Scientist: The target is a bacterial DUF1801 domain-containing protein: METFLVKLSEEEKDIINTMRKIILETDLKVKERVGDIMSSKNCFLYEEDGVFKYGLAKTKNHFTFHSMVMYANPPVHKFIVENSKSLKIQKGCINFNTSNEFPLELFKEFLTISAKTDFTPVINHYKTKK

The starting antibody Fv, numbered sequentially along each chain, is: VH: EVQLVESGGGLVQPGGSLRLSCAASGFTSSSPFVHWVRQAPGKGLEWVASINLVAGYTYYADSVKGRFTISADTSKNTAYLQMNSLRAEDTAVYYCARPHILNGSDNFAYWGQGTLVTVSS VL: DIQMTQSPSSLSASVGDRVTITCRASQSIDDDLAWYQQKPGKAPKLLIYSADDLASGVPSRFSGSRSGTDFTLTISSLQPEDFATYYCQQNEVFSPLTFGQGTKVEIK

Structure prediction before any mutation:
């Protein structure tokens, strides 16, 4: 499947592929797939039990890491806000680029905390039919 | 497809109470947040309250804090806005709104049709 | 609280015109700005999110841009269905979320 990687520089590919590896090695419950995130095409999506958990996307001007864990759990959001110097952090998204990279040690720590956070309430919310 | 339906609006005297409901269907494409936004006749949009359906955190505009309570019954996919101590300036169409699940911010992809609340003596 | 000041409050334009609406934030909100279109008797419709990203199904004649705390919605060639009221909205913080006062676009 074609992804946004094909349009990236070698430096950018290395950054994104390293982050993909960290996600899969740190959170053993997710499965990676390719899909769209809003208007962003051919992104990497990470699902636990078929429910969206993380995403990596390319926008026009930067890359975005999406986290349902951060979005649904304010303490996880607080952790990353307090431990970041310069990242642009929205409620469920973290924006970065080659000039303002997501520090990989911080990313690994963030994924470790995210993987330890009970995702069952989110799964139940989306799998409960109405 | 996400569908949001508000209900519970009506005519009430100042000091009275109403409870609005926002029933959701097809919500698998919407975020865990539900927001209430109101619009007074002939006026602009005003955010009122928000709830995180997973963690239960709530947020209120200063104009309604202490008088309005947002809540939810997740088994019914329904959010509520309990409005107490109503004032004439609370007269508005009340919308529920939800972001897209993949958005990660509060830009509202989904809106209900609105329910009118009129506070008049 | 973050105030959003829209200008103009209203404008008159003809089909085919380029229309520009401006929204200024009282402090930095980065790209945390959305634009909505609202027609009489209807709920608002999301046009643009994150300052310059088109929502699904929105025609390419709509575009958004940012310069510092100034945000612009542009309609490159106004169509009959574009006569409506437009609102900006900031979502930088959890609370409060704030809207601009609106810009009514009317047929000349």
């Amino acid at each position: 499947m074609e992804t946004f990687l094909v349009k990236l520089s070698e430096e950018e590919k290395d950054i994104i592929n390293t982050m993909r590896k960290i996600i899969l090695e740190t959170d053993l419950k997710v499965k990676e797939r390719v899909g769209d995130i809003m208007s962003s095409k051919n992104c990497f999506l990470y699902e636990e039990d078929g429910v969206f958990k993380y995403g990596l996307a390319k926008t026009k001007n930067h890359f975005t890491f999406h986290s349902m864990v951060m979005y649904a759990n304010p303490p996880v959001h607080k952790f990353i806000v307090e431990n970041s110097k310069s990242l642009k952090i929205q409620k469920g998204c973290i924006n970065f680029n080659t000039s303002n990279e997501f520090p990989l040690e911080l990313f690994k720590e963030f994924l470790t905390i995210s993987a330890k956070t009970d995702f069952t309430p989110v799964i139940n919310h989306y799998k409960t039919k109405k | 497809e996400v569908q949001l339906v508000e209900s519970g609006g009506g005519l009430v005297q100042p000091g009275g109470s109403l409870r609005l409901s926002c029933a959701a269907s097809g919500f698998t494409s919407s975020s865990p947040f539900v927001h209430w936004v109101r619009q007074a006749p002939g006026k602009g949009l005003e955010w009122v309250a928000s709830i995180n359906l997973v963690a239960g955190y709530t947020y209120y505009a200063d104009s309604v804090k202490g008088r309005f309570t947002i809540s939810a019954d997740t088994s019914k996919n329904t959010a509520y806005l309990q409005m107490n101590s109503l004032r004439a300036e609370d007269t508005a169409v009340y919308y529920c709104a939800r972001p897209h699940i993949l958005n990660g911010s509060d830009n509202f992809a989904y809106w209900g049709q609105g329910t009118l609340v009129t506070v008049s003596s | 609280d973050i105030q959003m000041t829209q200008s103009p409050s209203s404008l008159s334009a003809s089909v085919g015109d380029r229309v520009t609406i401006t929204c200024r934030a009282s402090q930095s909100i980065d790209d945390d700005l959305a634009w909505y279109q609202q027609k009489p008797g209807k709920a608002p419709k999301l046009l643009i999110y994150s300052a310059d990203d088109l929502a699904s199904g929105v025609p390419s004649r709509f575009s958004g841009s940012r310069s510092g705390t100034d945000f612009t919605l542009t309609i490159s060639s106004l169509q009959p269905e574009d006569f409506a009221t437009y609102y900006c909205q900031q979502n930088e913080v959890f609370s409060p979320l704030t809207f601009g006062q609106g810009t009514k676009v009317e047929i000349k």

All structures and binding effects here are computed estimates, untested by experiment.

Which direction does binding move with heavy-chain T28→Y/D106→Y?

Colleague: Downward, in the prediction. Heavy-chain T28 only grazes target Y126, whereas tyrosine lies against Y126, K129 and K130 and hydrogen-bonds to both lysine backbones. But replacing heavy-chain D106 removes a salt bridge to target K91 and a hydrogen bond to Y71, with no stable contact in return. Heavy-chain N52 also loses its bond to the target A72 backbone. These losses may outweigh the gains.

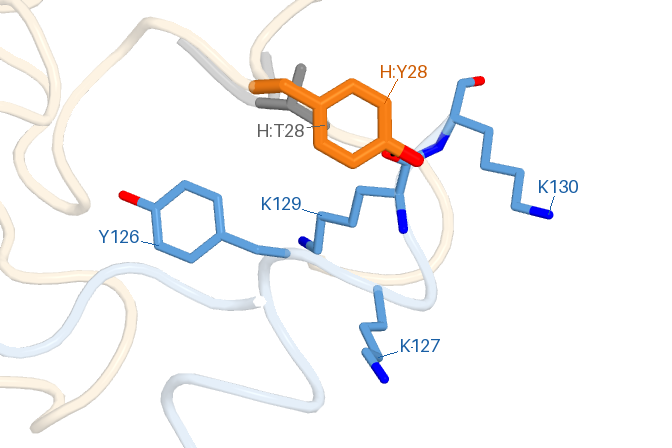
Heavy-chain T28→Y beside target Y126, K129 and K130, with the old side chain gray, the new one orange and target residues blue. These views use one predicted model apiece and draw its polar contacts as dashes; the discussion ignores those that don't recur across predictions.

Scientist: Does heavy-chain G104→R with light-chain D32→W outperform the parent sequence?

Colleague: No, they are predicted to perform alike. Arginine keeps glycine's backbone hydrogen bond to target G92 and adds packing against F52, Y71 and C93. Tryptophan rests against target K88, I89 and Q90 but gives up aspartate's salt bridge to K88 and hydrogen bond to Q90. Gains and losses may cancel.

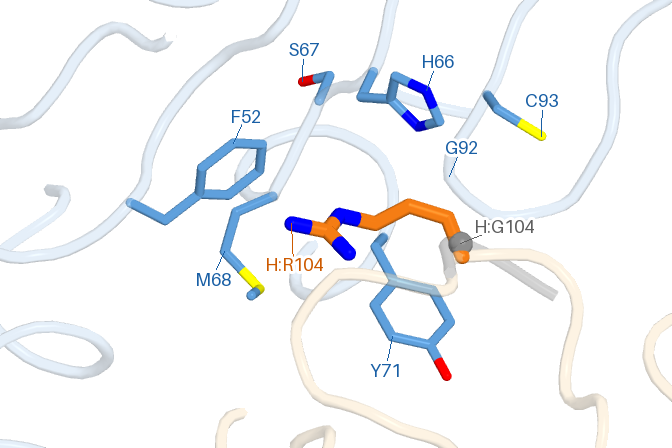
Heavy-chain G104→R among target F52, Y71, G92 and C93.

Scientist: Explain whether light-chain V93→W gains or loses affinity.

Colleague: Neither; predicted affinity is conserved. Both side chains merely brush target K91, so the added bulk in CDR-L3 seems to find nothing to hold.

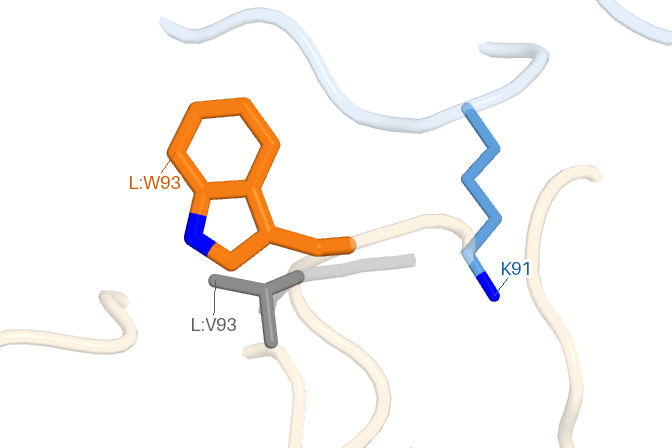
Light-chain V93→W near target K91.

Scientist: Would heavy-chain P32→A with light-chain D30→H bind less well?

Colleague: Yes, far less well by prediction. In the parent sequence, the proline sits against target M68 and Y71, and the aspartate against K88. Alanine offers less nonpolar surface and histidine removes a negative charge beside a lysine, but the mutant has no reliably modeled pose, so neither explanation can be singled out.

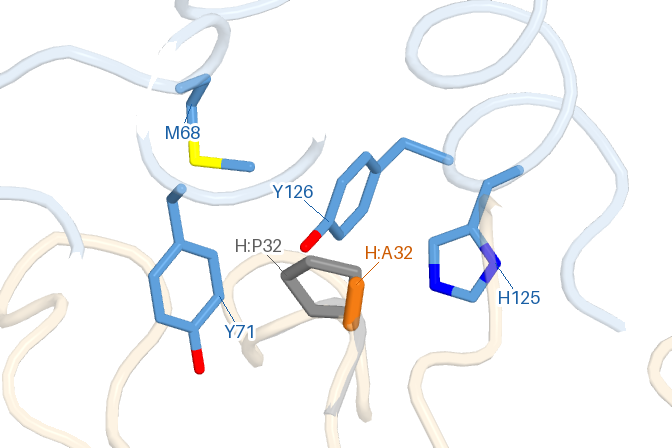
Heavy-chain P32→A with target M68, Y71, H125 and Y126.

Scientist: Would heavy-chain P99→Y lose grip on the target?

Colleague: Yes, its modeled grip loosens. Proline hardly reaches target Y71, while tyrosine packs against it and forms a hydrogen bond. However, heavy-chain D106 loses its own bond to Y71, and removing proline may relax the shape of CDR-H3.

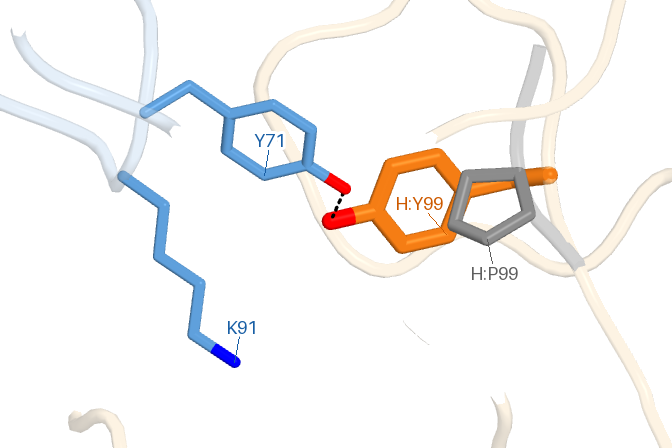
Heavy-chain P99→Y near target Y71 and K91.

Scientist: Which way does binding move with heavy-chain S31→Y?

Colleague: Sharply downward, in the prediction. This CDR-H1 serine nestles against target Y71 and hydrogen-bonds to it. The mutant's placement is too uncertain to read contacts from, but a large ring plausibly cannot fit there.

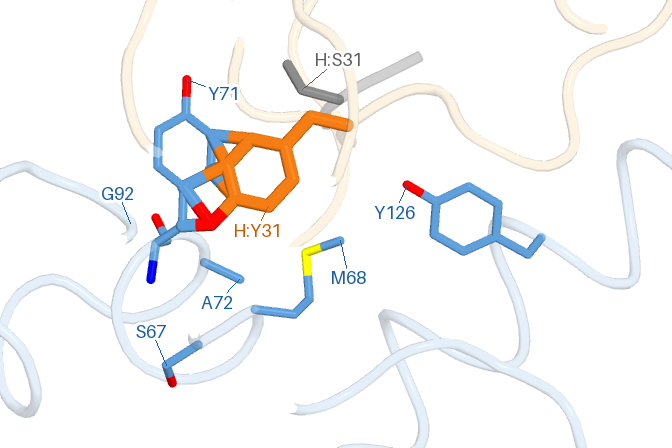
Heavy-chain S31→Y with target M68, Y71, A72 and Y126.

Scientist: Does heavy-chain G104→A with light-chain D53→N outperform the parent sequence?

Colleague: No, their computed binding is similar. Alanine keeps the backbone bond to target G92 and adds contact with Y71. Light-chain position 53 goes from skimming target S39 to touching T59. Light-chain V93 gains contacts with target H77, Q90 and K91, while light-chain F94 leaves K91.

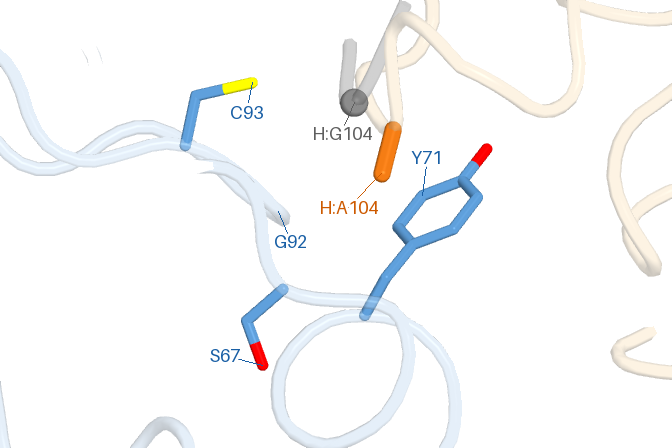
Heavy-chain G104→A beside target Y71 and G92.

Scientist: Does heavy-chain I101→E gain or lose affinity?

Colleague: It loses predicted affinity. Isoleucine in CDR-H3 contacts both target M68 and Y126, and glutamate keeps only Y126. A charge probably suits this hydrophobic patch poorly.

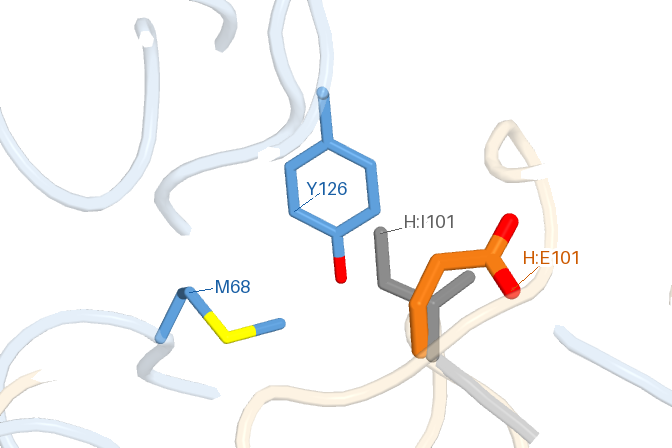
Heavy-chain I101→E with target M68 and Y126.

Scientist: Would heavy-chain D106→Y alone bind less well?

Colleague: Yes, it is expected to. Tyrosine now leans on target Y71 and K91, but the hydrogen bond and salt bridge are gone. Packing apparently cannot replace a carboxylate paired with that lysine.

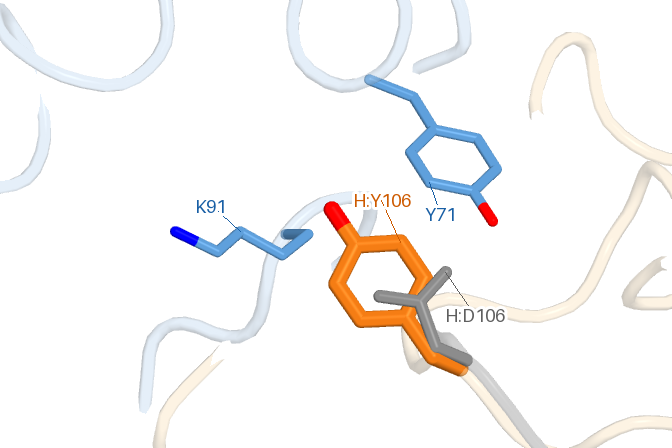
Heavy-chain D106→Y beside target Y71 and K91.

Scientist: Would heavy-chain S105→N lose grip?

Colleague: No, its predicted grip tightens, and this mutant becomes the parent sequence. Local contacts don't explain why, since both residues only graze target Y71 and Q90. Elsewhere, heavy-chain N77 gains a hydrogen bond to target K129 and light-chain D30 a salt bridge to K88, while heavy-chain D106 loses its bond to Y71. The effect may be indirect.

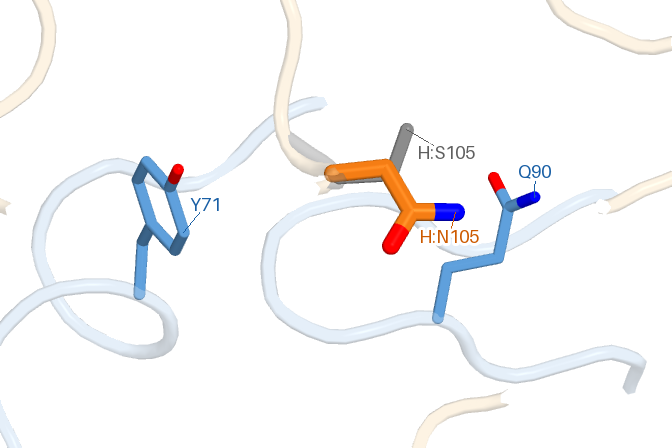
Heavy-chain S105→N near target Y71 and Q90.

Scientist: Which direction does binding move with light-chain Y49→I?

Colleague: Downward, as modeled. This framework tyrosine covers target M38 and hydrogen-bonds to both the side chain and backbone of S39. Isoleucine, shorter and lacking a hydroxyl, makes no lasting contact. A new backbone bond between heavy-chain G104 and target K91 apparently cannot compensate.

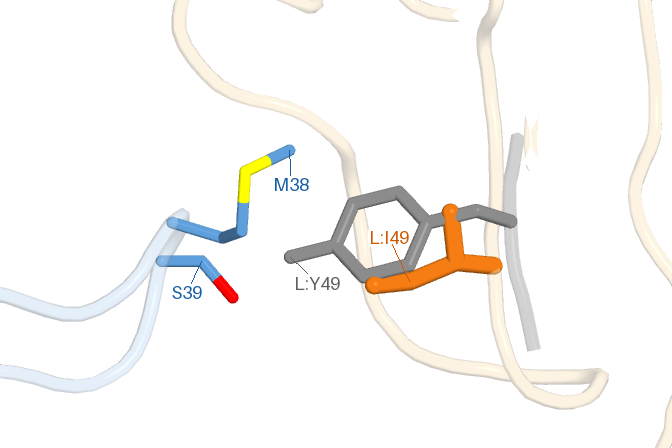
Light-chain Y49→I beside target M38 and S39.

Scientist: Does light-chain F94→L outperform the parent sequence?

Colleague: No, it is predicted to underperform. In the current parent sequence, the phenylalanine rests on target H77 and V81, while leucine only brushes K91. Reaching that helix seems to take more than a smaller hydrophobic side chain offers.

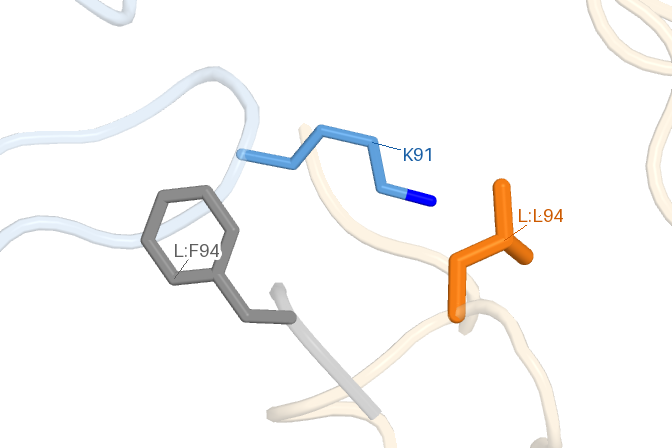
Light-chain F94→L near target K91, with the old binder laid onto the new pose.

Scientist: Explain whether heavy-chain P32→I with light-chain D53→E gains or loses affinity.

Colleague: It gains predicted affinity, and both substitutions are carried forward. Proline contacts target M68 and Y71; isoleucine contacts Y71, A72 and Y126 and forms a backbone hydrogen bond to Y126. The longer glutamate hydrogen-bonds to target S39, which aspartate scarcely reaches. Light-chain D52 also gains a backbone bond to target K60, while heavy-chain N77 loses its bond to K129. Either substitution could drive the gain.

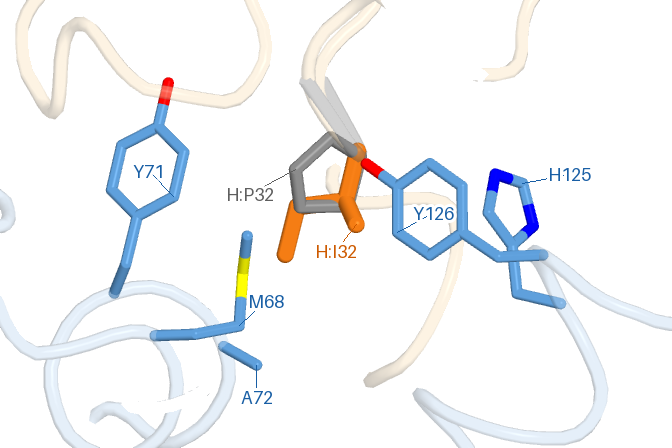
Heavy-chain P32→I among target M68, Y71, A72 and Y126.

Scientist: Would heavy-chain G104→F bind less well?

Colleague: No, it is predicted to bind better and becomes the parent sequence. The backbone bond to target G92 survives, and the ring settles among F52, H66, M68 and Y71. It probably fills a largely nonpolar hollow that glycine leaves empty. Alanine may be too small and arginine too polar to do as well, though both came with other substitutions.

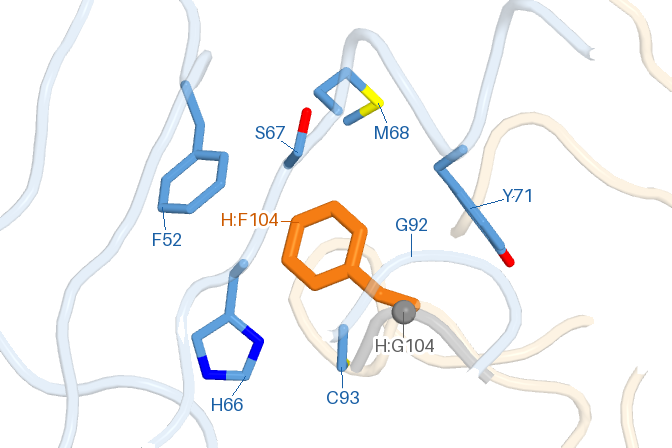
Heavy-chain G104→F among target F52, H66, M68, Y71 and G92.

Scientist: Would heavy-chain F104→G/N105→S lose grip?

Colleague: Yes, its computed grip loosens. Glycine makes backbone bonds to target K91 and G92, but the ring's packing disappears. In this parent sequence, heavy-chain N105 hydrogen-bonds to target Q90 and the K91 backbone, and serine does neither. Both losses plausibly contribute.

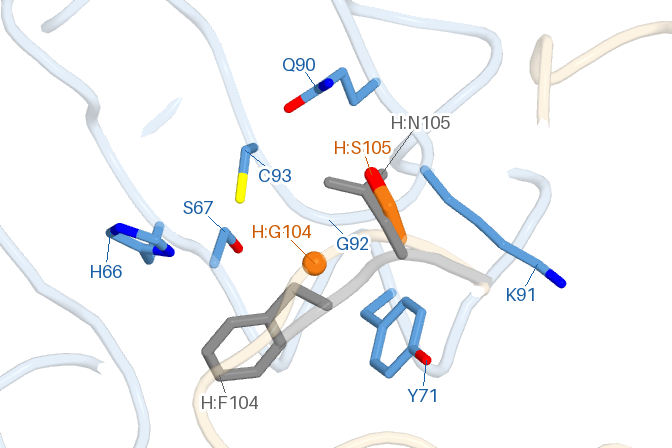
Heavy-chain F104→G/N105→S with target H66, Y71, Q90, K91 and G92.

Scientist: Which way does binding move with heavy-chain S30→N?

Colleague: Downward, by prediction. Both residues make the same backbone hydrogen bond to target Y126, but heavy-chain I32 loses its own bond to Y126. Asparagine may subtly shift CDR-H1.

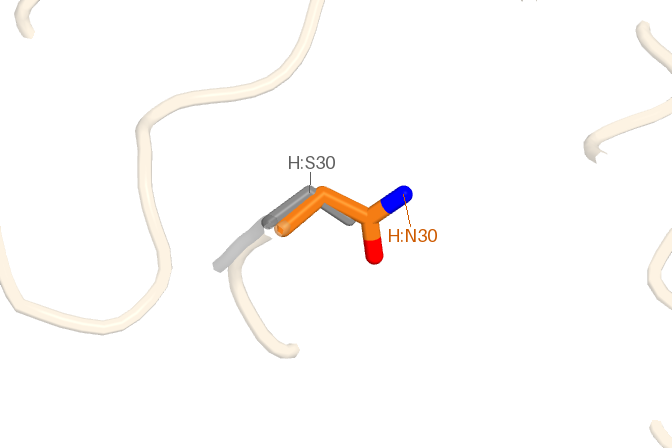
Heavy-chain S30→N, with no target residue close enough to be drawn.

Scientist: Which design is best overall?

Colleague: The one carrying heavy-chain P32→I/G104→F/S105→N and light-chain D53→E, predicted to bind far better than the starting antibody: VH: EVQLVESGGGLVQPGGSLRLSCAASGFTSSSIFVHWVRQAPGKGLEWVASINLVAGYTYYADSVKGRFTISADTSKNTAYLQMNSLRAEDTAVYYCARPHILNFNDNFAYWGQGTLVTVSS VL: DIQMTQSPSSLSASVGDRVTITCRASQSIDDDLAWYQQKPGKAPKLLIYSADELASGVPSRFSGSRSGTDFTLTISSLQPEDFATYYCQQNEVFSPLTFGQGTKVEIK

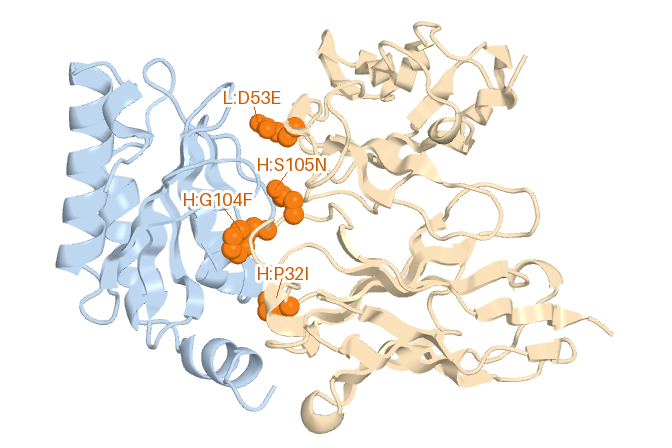
The final complex, with the target pale blue, the binder pale orange and side chains that differ from the start as orange spheres.

Scientist: What does this target want from a binder?

Colleague: The predictions favor nonpolar packing around target F52, M68, Y71 and Y126: an aromatic ring at heavy-chain 104, isoleucine at 101 and probably isoleucine at 32. On the light chain, they favor F94 against target H77 and V81, and Y49 against M38 and S39.

Around that core, they favor aspartate at heavy-chain 106 facing target K91, asparagine at heavy-chain 105 near Q90, and small serines at heavy-chain 30 and 31. Light-chain acids near target K88 and light-chain E53 beside S39 also look suitable, though no mutant isolates them.

They disfavor enlarging those serines, putting a charge at heavy-chain 101, shrinking light-chain Y49 or F94, and placing tyrosine at heavy-chain 99 or 106. Added bulk seems to help where there is a hollow to fill and the existing salt bridges survive.